Client: The target is the extracellular repeat, HAF family, from Kibdelosporangium aridum: MITGTVQQGSVSYAVRWERNGSITKLDALPGGQSAEGTEINDTGMIVGWSLDAGGESRPVRWAADGSVTDLGVLRGHVWGYAEAVSNNGMAVGRSIGTNVRGVRWSR

The starting nanobody, numbered sequentially along its chain, is: QVQLVESGGGSVQAGGSLRLSCAASGNASRIKLMGWFRQGPGKEREGVASIILGDGKTYYTDSVKGRFTISQDNAKNTIYLQMNSLKPEDTAMYFCAGHFVPFKGGIYPPLFAYWGRGTQVTVSS

Backbone model:
Amino acid sequence: MITGTVQQGSVSYAVRWERNGSITKLDALPGGQSAEGTEINDTGMIVGWSLDAGGESRPVRWAADGSVTDLGVLRGHVWGYAEAVSNNGMAVGRSIGTNVRGVRWSR
Amino acid sequence: QVQLVESGGGSVQAGGSLRLSCAASGNASRIKLMGWFRQGPGKEREGVASIILGDGKTYYTDSVKGRFTISQDNAKNTIYLQMNSLKPEDTAMYFCAGHFVPFKGGIYPPLFAYWGRGTQVTVSS
Repeated sequence: MITGTVQQGSVSYAVRWERNGSITKLDALPGGQSAEGTEINDTGMIVGWSLDAGGESRPVRWAADGSVTDLGVLRGHVWGYAEAVSNNGMAVGRSIGTNVRGVRWSR
Repeated sequence: QVQLVESGGGSVQAGGSLRLSCAASGNASRIKLMGWFRQGPGKEREGVASIILGDGKTYYTDSVKGRFTISQDNAKNTIYLQMNSLKPEDTAMYFCAGHFVPFKGGIYPPLFAYWGRGTQVTVSS
């Protein structure tokens, strides 16, 4: 399985190419206009970022069924993105507010 | 890897104008956010203006609103800063910065991953 991004004008969305050759569109967070998948693991889980309804970048995880979860950021922070995911579903990335911190999210 | 190169700095009398350019190369087609920052003598680096390249939304610090305009050239991975009605307090090293994530409201330095080396702007009274 492979993740990628489809650019359509000013909007981007994440996709997963399935082993059977089909393409699954991965929705942004509710009200979000754009998202990108950054890394996929062997179980089809994808991590990256999505805009939310307010236009803020959030770290997200897409499950194998395509459902999106806002991974959250550190207390007092506003923005983030996920950079990598392990096969057991642990993710790493950045949380951003008054500073920038590396963070980890459990499955 | 992304490389950002500023140009167009120089010296000008108060009330004058300058236009800065920032060219992005390398993996530059993936950049979604670009901005201008400045650092004056003895001061911390501050945000000036930013633009989200996809939708063209812009943000400005209050002290430059109405005087400075950020813009993009969609065909050349280049942004510009048109600086009009320049004041001595605008004297600073001006930096171009970018990121692959389109952070809203992005004139805050921690939101940027890639930085140019800067170009000097000097405004004499």

Consultant: All structures and binding effects here are computed predictions, not measurements.

Client: What does D55N do in the binder's CDR2?

Consultant: D55 only grazes target S10. The mutation is predicted to be tolerated, with no real gain, so the starting design remains the parent. N55 makes no steady contact, while binder P110 settles against target V100. The charge at this peripheral position seems to matter little.

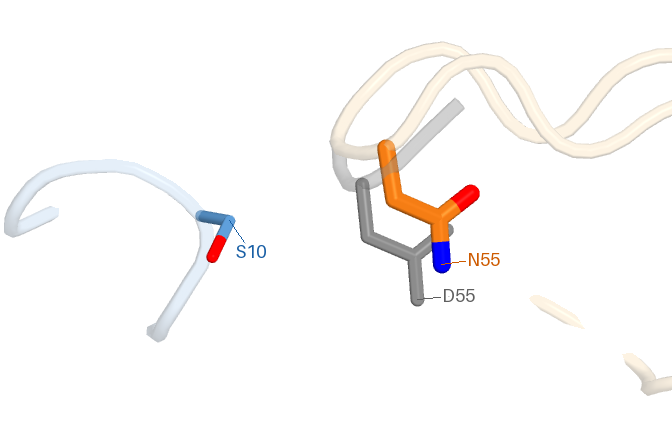
D55N beside target S10, with the old side chain gray, the new one orange and target residues blue. These views use one predicted model apiece and draw its polar contacts as dashes; the text follows the consensus of the predictions, so the two can differ.

Client: And Y108R, in CDR3?

Consultant: Y108 lies against target G97 and T98 and hydrogen-bonds to their backbone. Arginine is predicted to weaken binding greatly, and the parent stays. No reliable bound arrangement emerges; a flexible, charged chain may be a poor substitute for a flat ring against this loop.

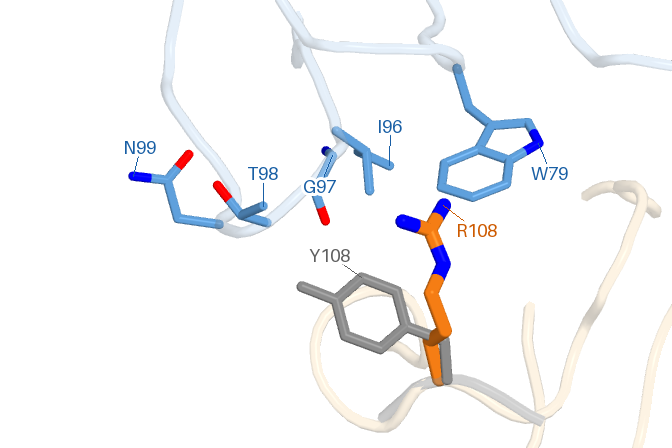
Y108R, overlaid on the parent's pose, near target G97, T98 and N99.

Client: How about V101L/F103D/P110Q, all in CDR3?

Consultant: V101 rests on target W49 and Y81, F103 on target S57, W79, Y81 and I96, and P110 brushes target I96 and V100. The set is predicted to be severely damaging and is dropped. Its placement is uncertain. I suspect the carboxylate at 103, costly to bury among aromatic rings, but the other mutations may contribute.

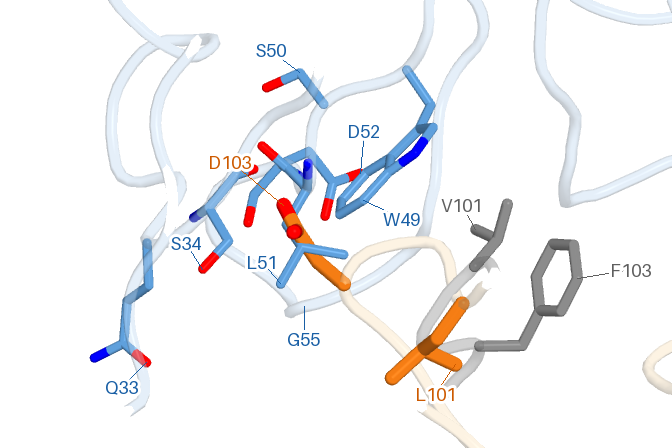
F103D and V101L, overlaid on the parent's pose, with target W49 and L51.

Client: What happens with R30W/F100E?

Consultant: R30 in CDR1 lightly touches target E36, and F100 in CDR3 skims target W49. Predicted binding weakens sharply, so neither is kept. The variant has no dependable pose. Removing a positive charge and adding a negative one near target E36 could both be unfavorable.

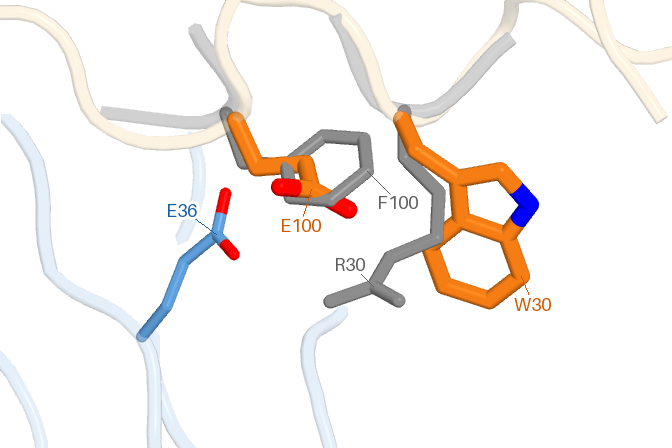
R30W and F100E with target E36.

Client: What about P110Y/L111F?

Consultant: In CDR3, P110 sits at the edge of target I96 and V100, while L111 packs against target W79 and I96. The pair is predicted to weaken binding and is set aside. With no trustworthy pose, I can only suggest that the rings crowd this patch or that losing proline loosens the loop.

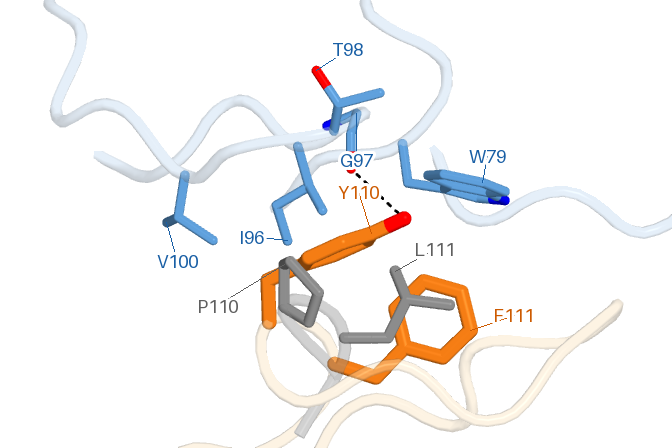
P110Y and L111F near target W79, I96 and V100.

Client: And L111I alone?

Consultant: This alters the same leucine on target W79 and I96. It is predicted to strengthen binding, and the variant becomes the parent. I111 keeps target I96 but not W79, and binder Y108 loses its hydrogen bond to target G97. Those contacts do not explain the gain; perhaps branching nearer the backbone steadies the loop.

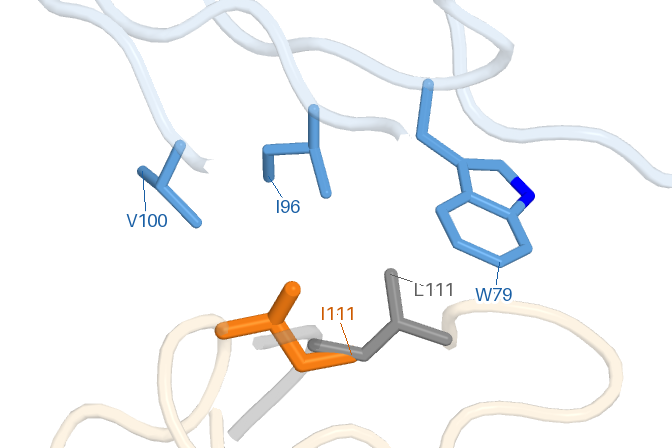
L111I with target W79, I96 and V100.

Client: What comes of G54S/P102I/G106A?

Consultant: G54 in CDR2 grazes target S10. In CDR3, P102 leans on target W49, and G106 has no stable partner. Together they are predicted to be advantageous, and all carry forward. Binder S54 packs on target S10, and A106 on target W79. I102 spans target W49 and L51, and its backbone hydrogen-bonds to target S57, although binder Y108 lets go of target T98. Added nonpolar contact and a backbone NH, which proline lacks, may help, but no mutation can be credited alone.

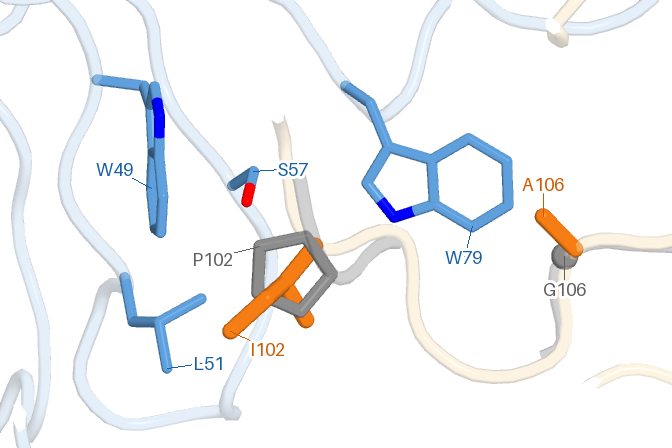
P102I and G106A with target W49, L51, S57 and W79.

Client: How does F100Y fare?

Consultant: Binder F100 has only glancing contact with target E36 and W49. Tyrosine is predicted to strengthen binding and joins the parent. Y100 packs against target Y81. It probably suits this spot because it keeps an aromatic ring while offering a hydroxyl to the partly polar surroundings.

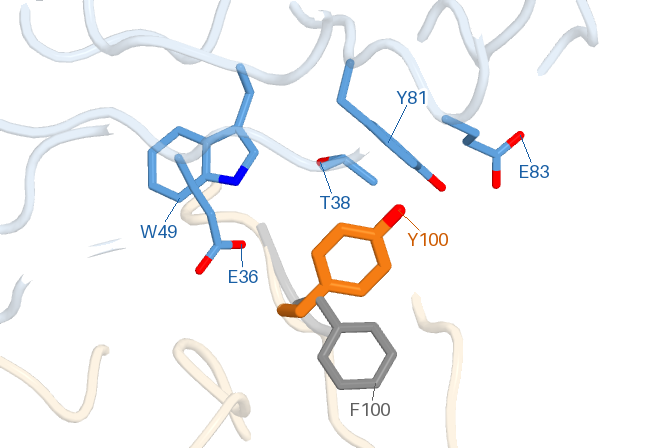
F100Y among target E36, W49, Y81 and E83.

Client: What about Y100P/Y108P?

Consultant: Y100 rests on target Y81, and in this parent Y108 again touches target T98 and hydrogen-bonds to its backbone. The prolines are predicted to be highly damaging, so both tyrosines stay. No convincing complex forms, plausibly because the rings are gone and the CDR3 backbone is constrained.

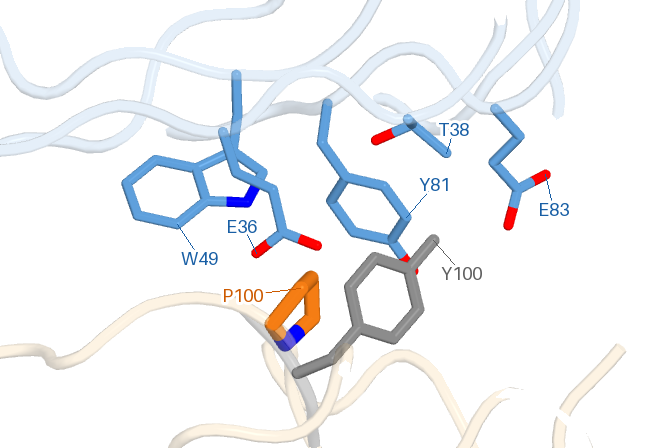
Y100P near target W49 and Y81.

Client: And A106E?

Consultant: Binder A106 sits against target W79. A large weakening of binding is predicted, and alanine is retained. The pose is unresolved, but glutamate likely puts too much bulk and charge against the tryptophan, where a methyl group fits.

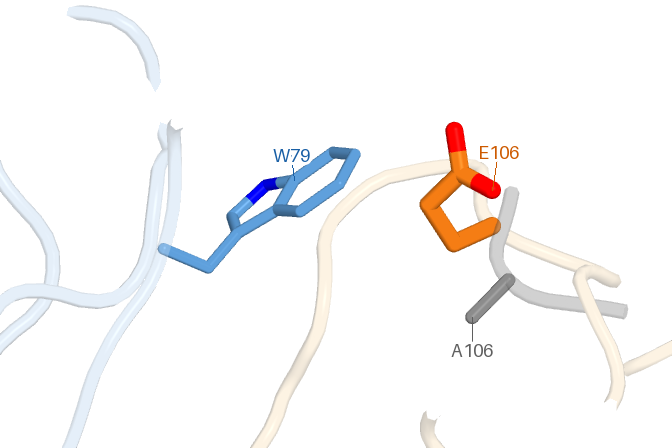
A106E beside target W79.

Client: What does H99P/I111L do?

Consultant: In CDR3, H99 packs on and hydrogen-bonds to target Y81, while I111 now touches both W79 and I96 of the target. This variant is predicted to weaken binding drastically and goes no further. It cannot be placed with confidence. Leucine reverses an earlier gain, and proline removes histidine's hydrogen-bonding side chain, so both may cost something.

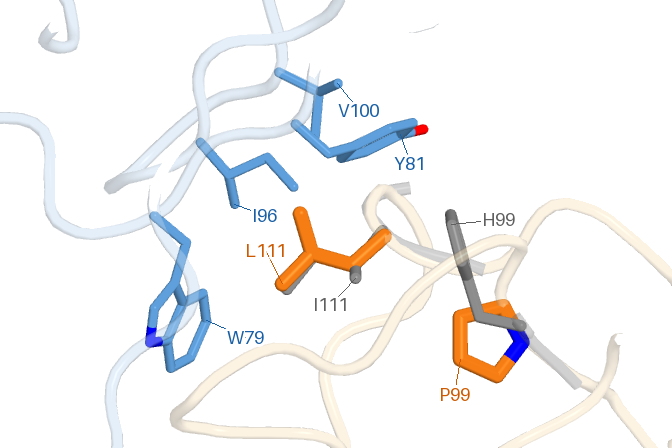
I111L and H99P, overlaid on the parent's pose, with target W79, Y81 and I96.

Client: How about I102L/K104V?

Consultant: I102 covers target W49 and L51, with its backbone bonded to target S57. K104, also in CDR3, lies on target G55 and hydrogen-bonds to the backbone of target G54. The combination is predicted to be very damaging, leaving the parent unchanged. There is no reliable pose to inspect. Leucine's shape may fit poorly, or valine may disturb the loop.

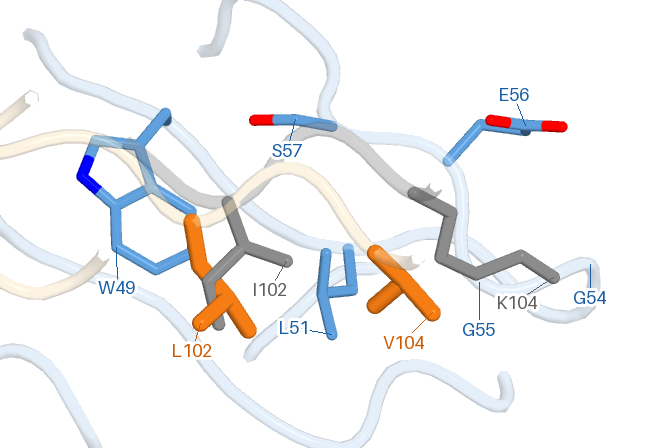
I102L and K104V with target W49, L51, G55 and S57.

Client: What about K32R/A113Y?

Consultant: K32 in CDR1 forms a salt bridge with target E36, and A113 in CDR3 has no lasting contact. The pair is predicted to strengthen binding, giving a new parent. R32 keeps the bridge and also packs against target E36, while binder R30 loses a bridge it had formed there. Y113 just reaches target E83. Arginine's broad charged group may engage the glutamate better, though the tyrosine could share the credit.

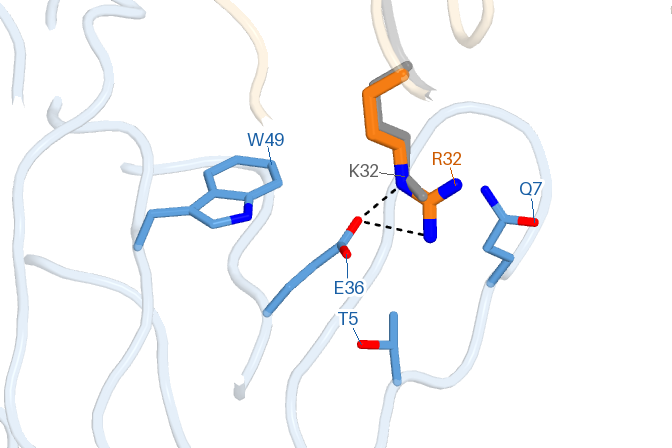
K32R with target E36 and nearby T5, Q7 and W49.

Client: And Y108P/I111W?

Consultant: Y108 now only brushes target T98 and N99, and I111 packs on target W79 and I96. The prediction is for much weaker binding, so both are discarded. P108 has no steady contact, and W111 lies on target I96, G97 and V100 instead of W79. Elsewhere, binder R32 loses its packing on target E36, F103 leaves target S57, and K104 loses its bond to target G54. The bulky ring or the proline may shift the whole binder.

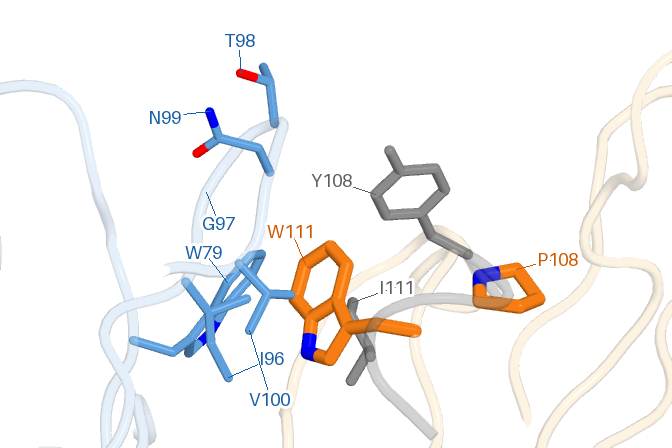
I111W and Y108P with target W79, I96, G97 and V100.

Client: What happens with I102R/K104Q?

Consultant: I102 packs on target W49 and L51 and bonds to target S57, while K104 holds target G54 and G55. The pair is predicted to be tolerated without improvement, so the parent stands. R102 preserves isoleucine's contacts, presumably using its hydrocarbon stem for the packing. Q104 merely skims target W79, and binder Y108 gains contact with target N99. The lysine's contacts appear dispensable.

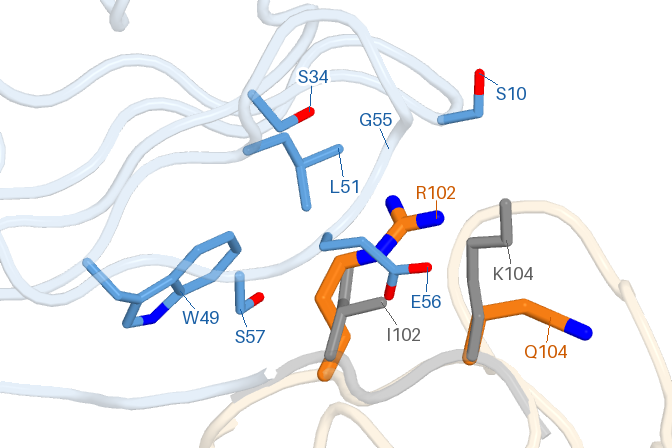
I102R and K104Q with target W49, L51, G55 and S57.

Client: And I102L/Y113R?

Consultant: I102 has those same contacts with target W49, L51 and S57, and Y113 grazes target E83. This is predicted to be strongly damaging and is not adopted. R113 forms a salt bridge with target E83, but L102 loses target L51 while keeping its other contacts, and binder R32 stops packing on target E36. The new bridge evidently does not compensate. Both variants with L102 fare badly, which makes it a suspect, though it never appears alone.

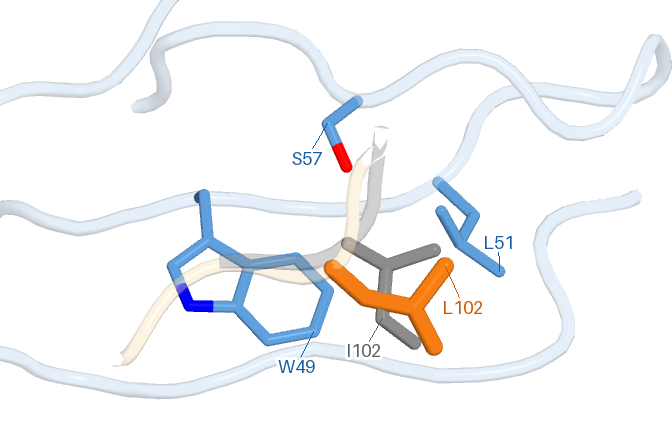
I102L with target W49, L51 and S57.

Client: What does V101P do?

Consultant: Binder V101 nestles against target W49 and Y81. Proline is predicted to weaken binding markedly, so valine stays. No credible pose results. Since the residues are similar in size, the likely problem is proline's restricted backbone in the middle of the contact stretch.

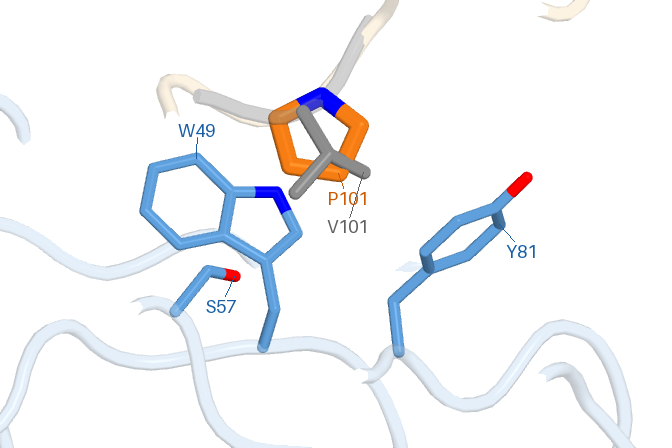
V101P with target W49, S57 and Y81.

Client: How about K57S/K104Y?

Consultant: Binder K57, in CDR2, has no steady contact, and K104 lies on target G55 and bonds to the backbone of target G54. The mutations are predicted to be advantageous, and both are kept. Binder S57 still has no partner, and Y104 only lightly touches target L51, G55 and W79, so the contacts offer no clear explanation.

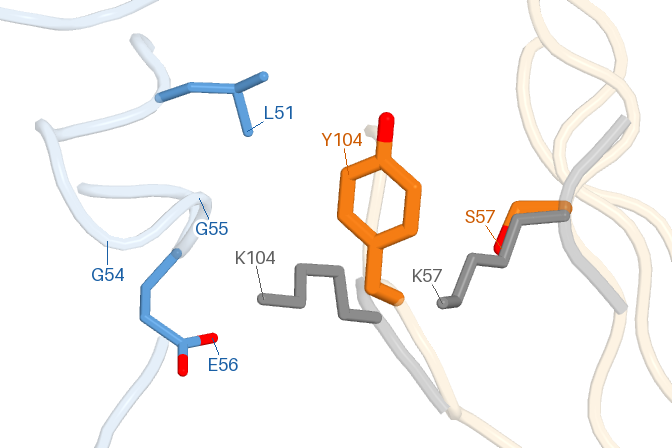
K104Y and K57S with target L51, G54, G55 and E56.

Client: Which design comes out best overall?

Consultant: That last variant, which carries K32R/G54S/K57S/F100Y/P102I/K104Y/G106A/L111I/A113Y. It is predicted to bind far more strongly than the starting design, with a confidently modelled interface.

Its sequence is: QVQLVESGGGSVQAGGSLRLSCAASGNASRIRLMGWFRQGPGKEREGVASIILSDGSTYYTDSVKGRFTISQDNAKNTIYLQMNSLKPEDTAMYFCAGHYVIFYGAIYPPIFYYWGRGTQVTVSS

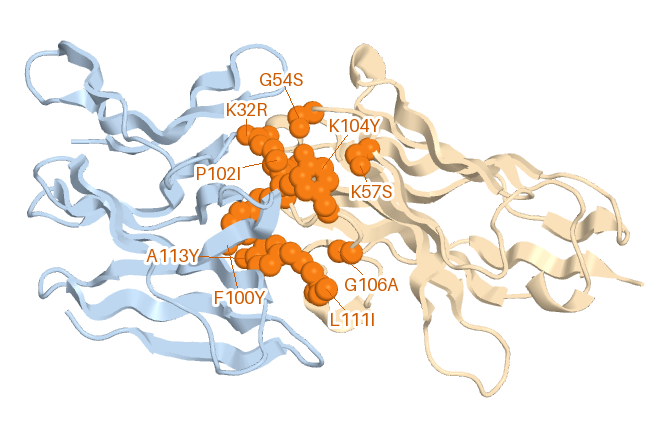
The final complex, with the target pale blue, the binder pale orange and side chains that differ from the start as orange spheres.

Client: So what does this target want from a binder?

Consultant: The predictions favor a largely nonpolar CDR3 spread over the target's W49, W79, Y81 and I96. On the binder, that means H99 and Y100 against target Y81, V101 against target W49 and Y81, and aromatic F103 in the middle of the patch. Position 102 favors a side chain that reaches both W49 and L51 of the target, as isoleucine and arginine do, with a backbone free to hydrogen-bond to target S57. Small A106 and branched I111 suit target W79 and I96, and Y108 suits the target loop around T98. At the rim, the predictions favor positively charged R32 at target E36 and accommodate small S54 at target S10, while binder positions 55 and 104 allow some variety.

They disfavor proline at binder position 101, glutamate at 106 and arginine at 108. Less certainly, because these come in combinations, they also argue against acids at 100 and 103, prolines at 99, 100 and 108, leucine at 102 and large rings at 111.